# Binder variants against Ribonuclease VapC

The target is Ribonuclease VapC from Actinomycetes.

Target sequence: MGGLHVIVDTSVWIEFLRPGPSKAGDHLESLIRQQERLVVPETVLMELLSGTADEVAADRRLRMLESFEVTPTEPVVDSLAAARLQRACRREGESVRNLGDCLIASVSLRLDVPVLHRDRDFEVLRRHCGIQTVSLLEL

Starting minibinder sequence: SSIEELLSMVRPDLRPEEAIELARAIVEEFKREEGEEALRDFIEWAREQGDDFPGNLLVFIEELQ

A model of the two together, with the target as the first chain:
């Protein structure tokens, strides 16, 4: 049994993967070194693979991400939940336009696992929908 | 050499914590022993190996250089 699960959002992976110093990237590196259970939702996988220049780079990134807990969306269940989350935020006057973020939040609620992020969308989702977050926005 | 010792630890099924530790050690030892140009040449060689070099290790080496 591992310790605390955490879903790592694309916004944090990007900081780790980009050249140069990054406090958010360093934080993710420390979680890897500590053998924390890092969840990679399918949506995050898709976004990170889409950000590569070619199939060779995509294949390498996929192999790296597959060494973590790649987790599928649950058919229908996550789509329904993501739509509900987006509507709830919109009703409160703070729209989350990125449905991918809502899908990630759906997985977070279903697994009872916080989202590690550097994206304001997840703080909107925390405030209105009660998802658990670990925010690196202040880094 | 220390580089040869580190490279002997490369395995196809490295766990993430093993891969990132080894990647950092490889990067640091290349920089100390042979310099950054040699490290870049090693990375290019590793890219050419395809599946014969662990993908997670290579990604971590590239990010830590």
């Amino acid at each position: 049994m591992g310790g605390l699960h955490v879903i790592v959002d694309t916004s944090v992976w990007i900081e780790f993967l980009r050249p140069g110093p990054s406090k958010a990237g360093d934080h993710l590196e420390s979680l890897i070194r500590q053998q924390e259970r890092l969840v990679v939702p399918e949506t995050v996988l898709m976004e990170l693979l889409s950000g590569t220049a070619d199939e060779v780079a995509a294949d390498r990134r996929l192999r790296m991400l597959e060494s973590f807990e790649v987790t599928p969306t649950e058919p229908v269940v996550d789509s329904l939940a993501a739509a509900r989350l987006q509507r709830a935020c919109r009703r409160e006057g703070e729209s989350v336009r990125n449905l991918g973020d809502c899908l990630i939040a759906s997985v977070s609620l279903r697994l009872d696992v916080p989202v590690l992020h550097r994206d304001r969308d997840f703080e909107v989702l925390r405030r209105h929908c009660g998802i658990q977050t670990v925010s690196l926005l202040e880094l | 050499s220390s580089i040869e010792e580190l490279l002997s630890m490369v395995r196809p099924d490295l766990r993430p914590e093993e891969a990132i530790e080894l990647a950092r050690a490889i990067v640091e030892e290349f920089k100390r022993e042979e310099g950054e140009e040699a490290l870049r040449d090693f990375i290019e060689w590793a890219r050419e190996q395809g599946d014969d070099f662990p993908g997670n290790l290579l990604v971590f080496i590239e990010e830590l250089q």

All structures and effects on binding described here are computed estimates that have not been tested by experiment.

## Trial 1: P16→Y

P16→Y, in the binder's second helix, is predicted to weaken binding, so the starting design remains the baseline. Neither version has a reliable position on the target, leaving no contacts to explain the loss.

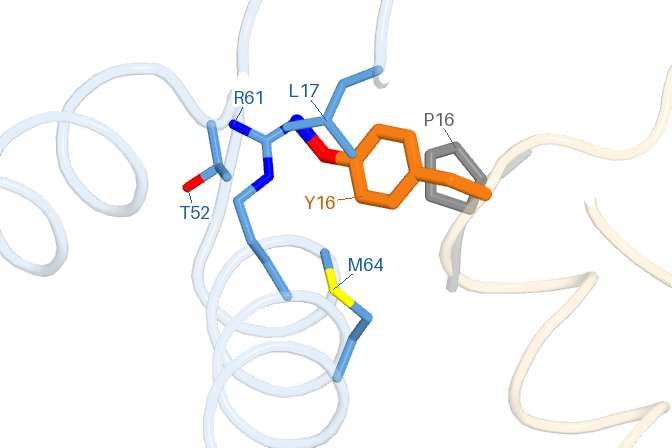
P16→Y near target L17, T52, R61 and M64, with the old binder overlaid on the new pose (old side chain gray, new one orange, target residues blue). The close-ups each come from a single predicted structure, whose polar contacts are dashed; the text follows the consensus of the predictions, so the two can differ.

## Trial 2: N56→F

In the binder's fourth helix, N56→F is predicted to impair binding and is dropped. A small polar amide becomes a bulky ring, but docking is too uncertain in both designs to say what either touches.

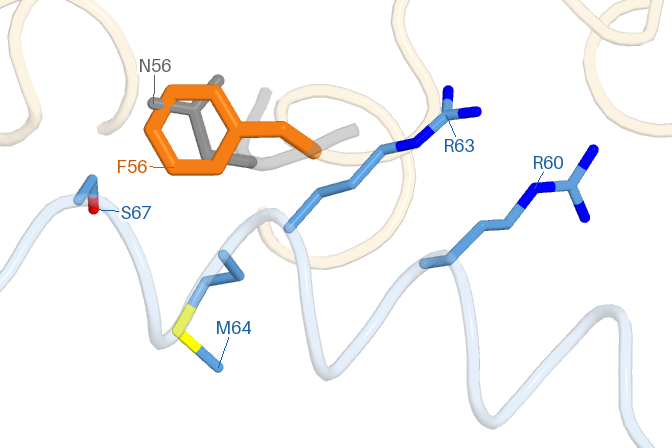
N56→F with target R60, R63, M64 and S67.

## Trial 3: N56→V

N56→V leaves predicted binding about the same, and the baseline stands. Placement is still unreliable, though valine faring better than phenylalanine hints that size matters more here than polarity.

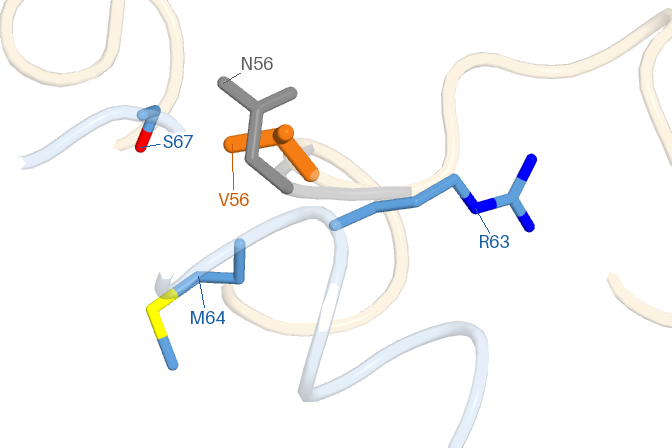
N56→V beside target R63, M64 and S67.

## Trial 4: L58→E

L58→E, also in helix 4, is predicted to weaken binding and is set aside. Replacing leucine with a charged residue could cost hydrophobic packing, but neither complex is modeled firmly enough to tell.

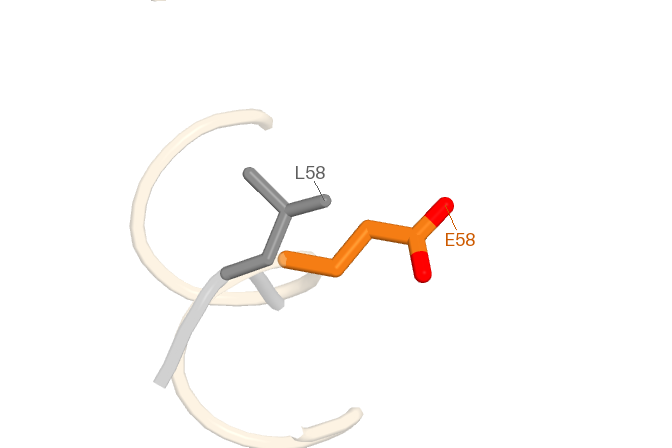
L58→E, with the old binder overlaid on the new pose and no target residue close enough to draw.

## Trial 5: E63→W

E63→W, near the end of helix 4, is predicted to strengthen binding greatly and enters the baseline. The previously ill-defined complex now settles, with binder W63 resting against target F16, G25 and D26 and hydrogen bonding to target E29.

Tryptophan plausibly suits this mixed patch because its broad ring covers nonpolar surface while its NH can donate to a carboxylate. Glutamate would instead bring negative charge toward the target's D26 and E29.

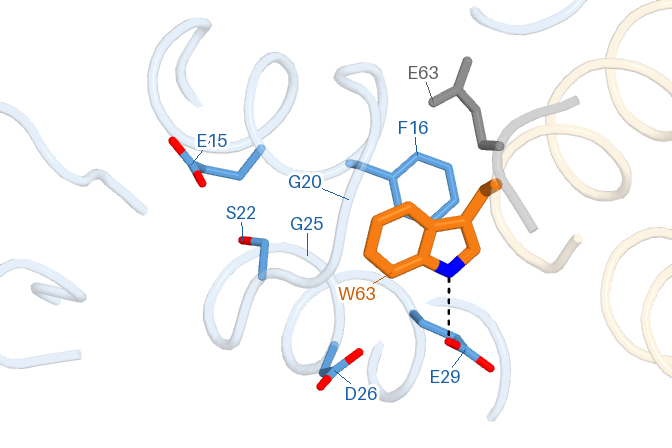
E63→W among target residues including F16, G25, D26 and E29.

## Trial 6: I20→F

With I20→F in helix 2, predicted binding is essentially unchanged, so isoleucine stays. Both side chains lie against target F16, E29, I32 and R33. Binder F60 loses contact with target M64, which may offset any benefit from the larger ring.

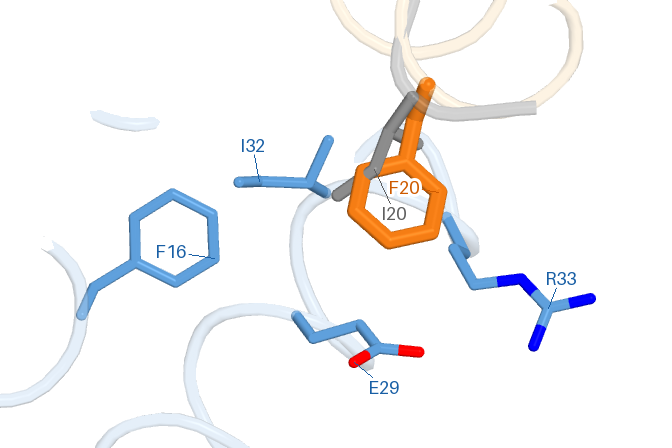
I20→F with target F16, E29, I32 and R33.

## Trial 7: E62→W

The helix 4 edit E62→W is predicted to impair binding severely and is rejected. Binder E62 only grazes target R60, yet the variant has no dependable placement. Longer-range attraction to that arginine may matter, but the direct contact does not explain so large a loss.

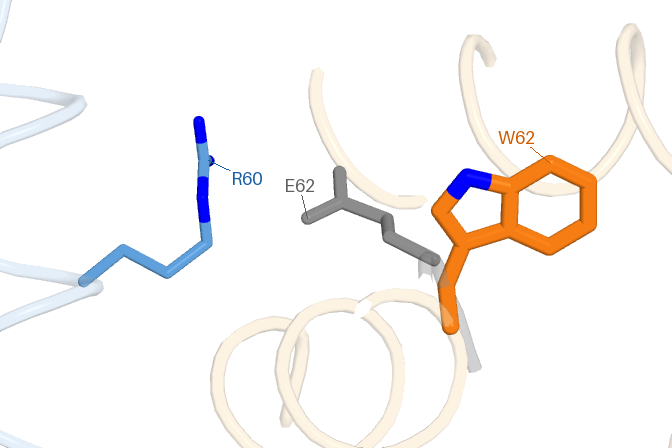
E62→W near target R60, with the variant overlaid on the earlier pose.

## Trial 8: W63→G

W63→G is predicted to weaken binding sharply, so tryptophan is retained. Glycine has no side chain to cover target F16, G25 and D26 or reach E29, and the docking becomes uncertain again. This supports reading binder W63 as an anchor, although glycine may also loosen the helix.

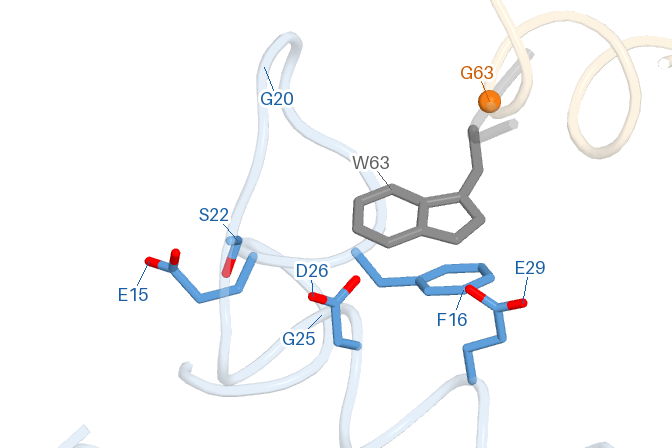
W63→G overlaid on the earlier pose, near target F16, G25, D26 and E29.

## Trial 9: N56→F

N56→F, now made on the baseline carrying W63, is predicted to impair binding greatly and is discarded. Both asparagine and phenylalanine touch target M64, but binder F60 loses its contact with target I32. The extra bulk probably disturbs how helix 4 sits.

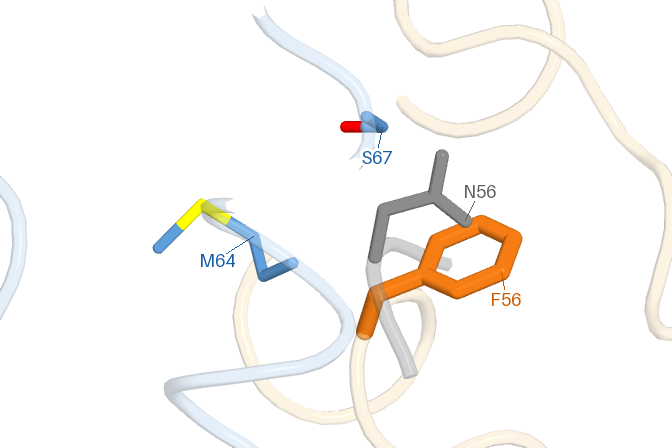
N56→F beside target M64 and S67.

## Trial 10: F60→L

F60→L, in helix 4, is predicted to weaken binding substantially, and the baseline holds. Binder F60 occupies a hydrophobic patch formed by target F16, I32, M64 and F68, whereas the leucine variant cannot be placed reliably. Hydrophobicity alone seems insufficient, and the patch may need the ring's reach and flat shape.

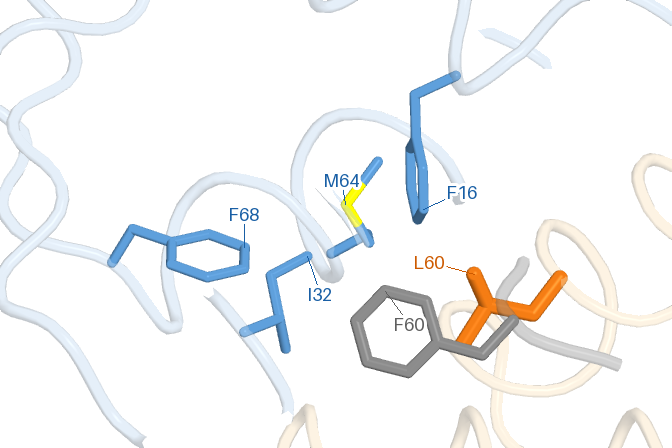
F60→L among target F16, I32, M64 and F68.

## Trial 11: G55→I

Early in helix 4, G55→I is predicted to impair binding severely and is not kept. Glycine just brushes target R60, R63 and M64, and with isoleucine the binding geometry becomes unclear. A large, branched side chain may not fit the available gap.

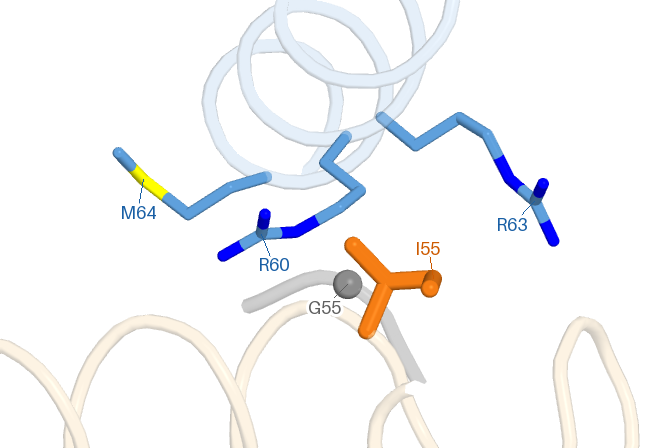
G55→I with target R60, R63 and M64.

## Trial 12: W63→K

W63→K is predicted to weaken binding, so the baseline keeps tryptophan. Lysine still lies against target F16 and hydrogen bonds to its backbone, but gives up the contacts with target G25, D26 and E29. Keeping part of the attachment may explain why it costs less than glycine.

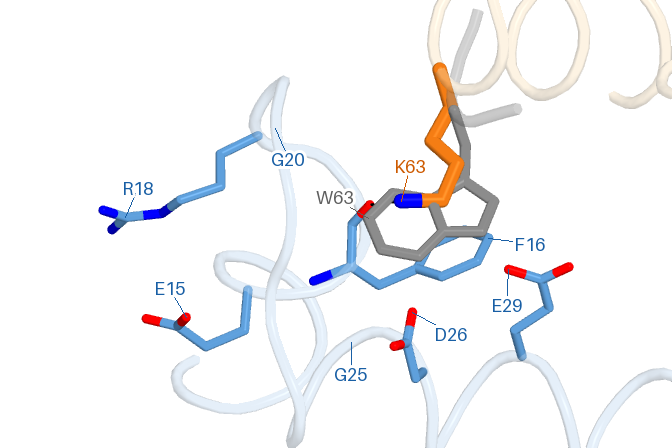
W63→K with target residues including F16, G25, D26 and E29.

## Trial 13: E17→F

E17→F, in helix 2, is predicted to improve binding and joins W63 in the baseline. Old and new side chains both contact target Q35, while elsewhere the backbone of binder F53 gains a hydrogen bond to target R63. The ring may offer glutamine a broader packing surface, though the distant bond could also contribute.

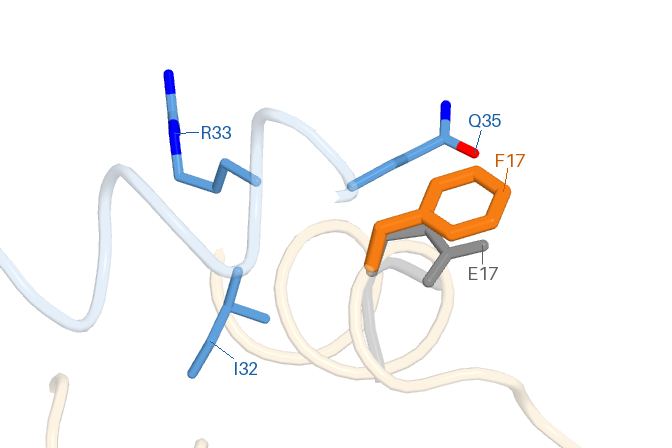
E17→F near target I32, R33 and Q35.

## Trial 14: I20→A

I20→A is predicted to weaken binding greatly and is dropped. In this baseline, binder I20 nestles against target E29, I32 and R33, while alanine leaves the complex poorly defined. Since phenylalanine is tolerated, the position appears to need hydrophobic bulk to reach I32 and the carbon stems of its charged neighbors.

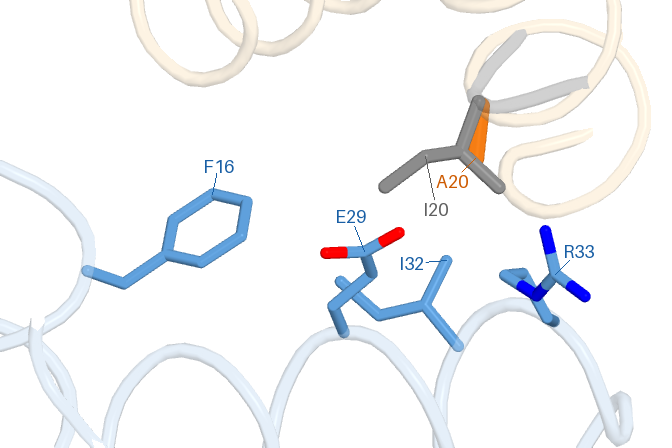
I20→A overlaid on the earlier pose, with target F16, E29, I32 and R33.

## Trial 15: F17→H

F17→H makes little difference to predicted binding, so phenylalanine remains. Histidine preserves the contact with target Q35, suggesting that a flat ring serves here even when it is smaller and more polar.

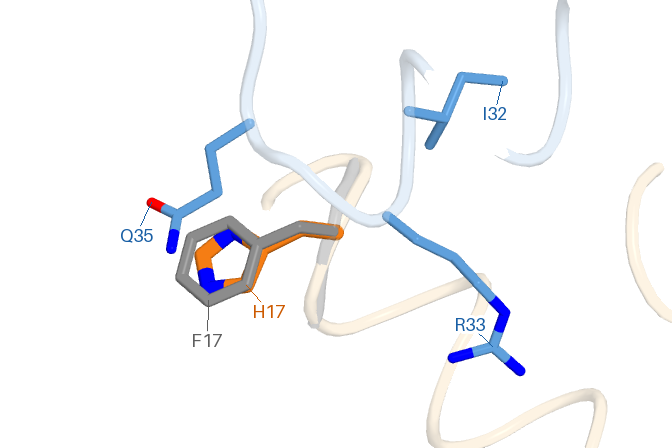
F17→H beside target I32, R33 and Q35.

## Trial 16: E21→F

E21→F, one turn further along helix 2, is predicted to impair binding sharply and is rejected. It removes the salt bridge between binder E21 and target R33, and the binder no longer docks convincingly. Charge pairing seems important here, and a neutral ring cannot supply it.

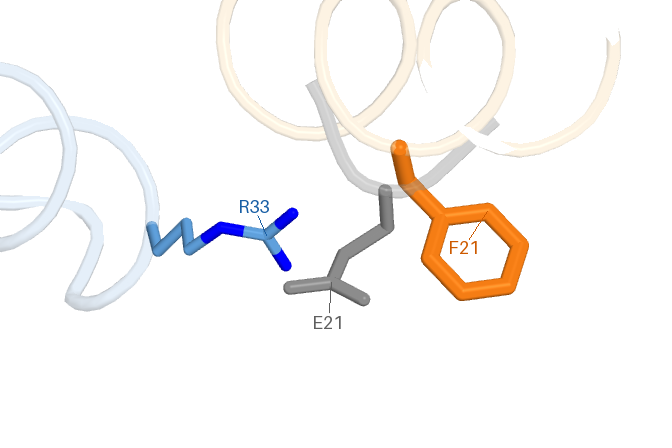
E21→F with target R33.

## Trial 17: G55→A

G55→A is predicted to strengthen binding and is carried forward with F17 and W63. Where glycine only skims target R63 and M64, alanine fits against both and against target R60, although binder F53 loses its backbone hydrogen bond to R63.

A methyl group probably fills a gap too tight for isoleucine. Alanine also favors helices more than glycine does, which may help.

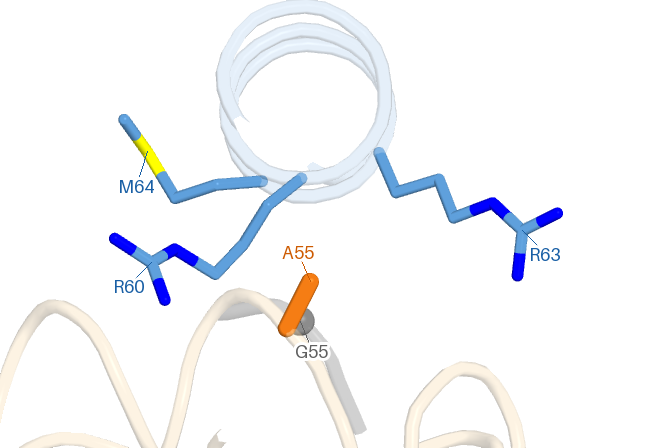
G55→A among target R60, R63 and M64.

## Trial 18: F17→Y

Predicted binding holds roughly steady with F17→Y, and the baseline is unchanged. Tyrosine meets target Q35 as phenylalanine does, with no evident gain from its hydroxyl. The rings tried here appear largely interchangeable.

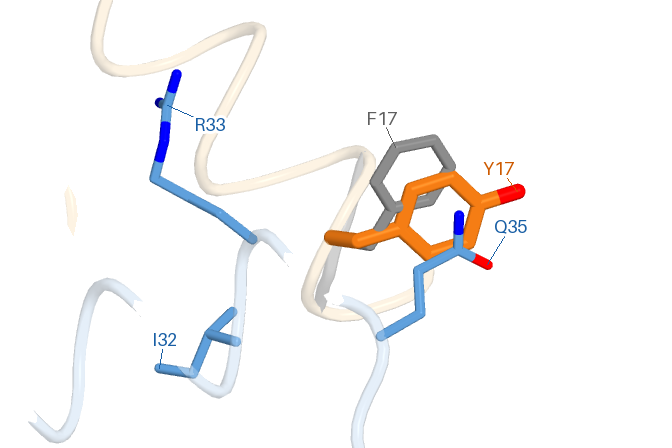
F17→Y near target I32, R33 and Q35.

## Trial 19: N56→F

On the baseline containing A55, N56→F is predicted to weaken binding greatly and is not adopted. Asparagine touches target M64 and S67 and hydrogen bonds to S67, whereas phenylalanine keeps only M64.

Elsewhere, binder F60 loses target F68, and binder W63 trades its hydrogen bond to target E29 for simple packing. Binder R24 leaves target R33 to form a salt bridge with E29. As in trial 9, the bulky ring seems to unsettle neighboring anchors.

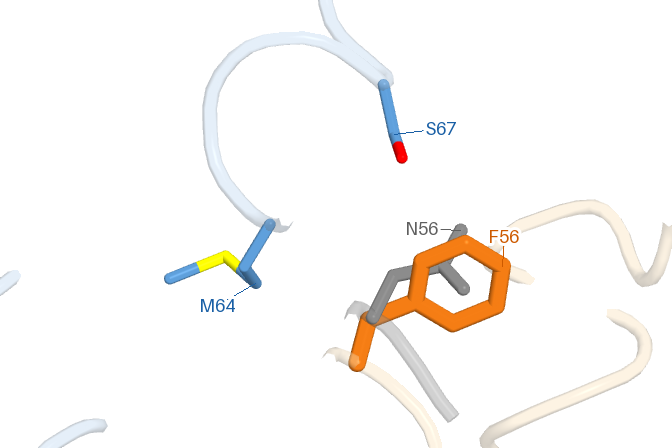
N56→F with target M64 and S67.

## What this target wants from a binder

The best design overall carries E17→F, G55→A and E63→W. It has a confidently modeled interface and is predicted to bind far better than the start.

Final sequence: SSIEELLSMVRPDLRPFEAIELARAIVEEFKREEGEEALRDFIEWAREQGDDFPANLLVFIEWLQ

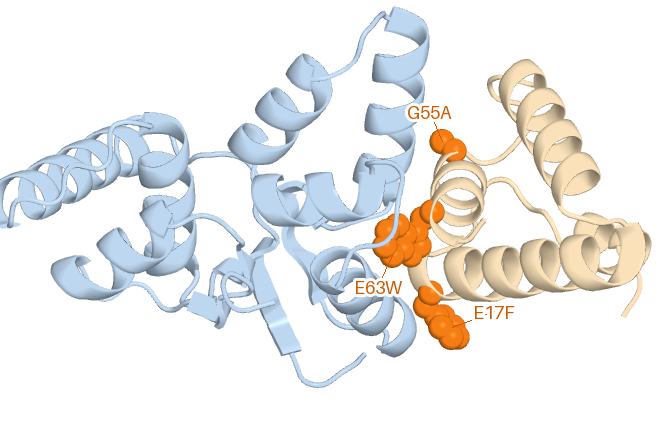
The whole final complex, with the target pale blue, the binder pale orange and side chains that differ from the start as orange spheres.

The predictions favor aromatic anchors on binder helix 4: phenylalanine at 60 against target F16, I32 and F68, and tryptophan at 63 over target F16, G25 and D26, hydrogen bonded to E29. Earlier in that helix they favor compact side chains, with alanine at 55 and asparagine at 56 beside target M64.

On binder helix 2, they favor a ring at 17 against target Q35, a sizable hydrophobic residue at 20 against target I32, and glutamate at 21 to pair with target R33.

They argue against bulk at binder positions 55 and 56, smaller side chains at 20, 60 and 63, and aromatic replacements for E21 or E62. Keeping binder P16 and L58 is also favored, on thinner evidence: each is varied only in the poorly docked starting design, though in the final model P16 touches target S67 and F68, and L58 touches target R60.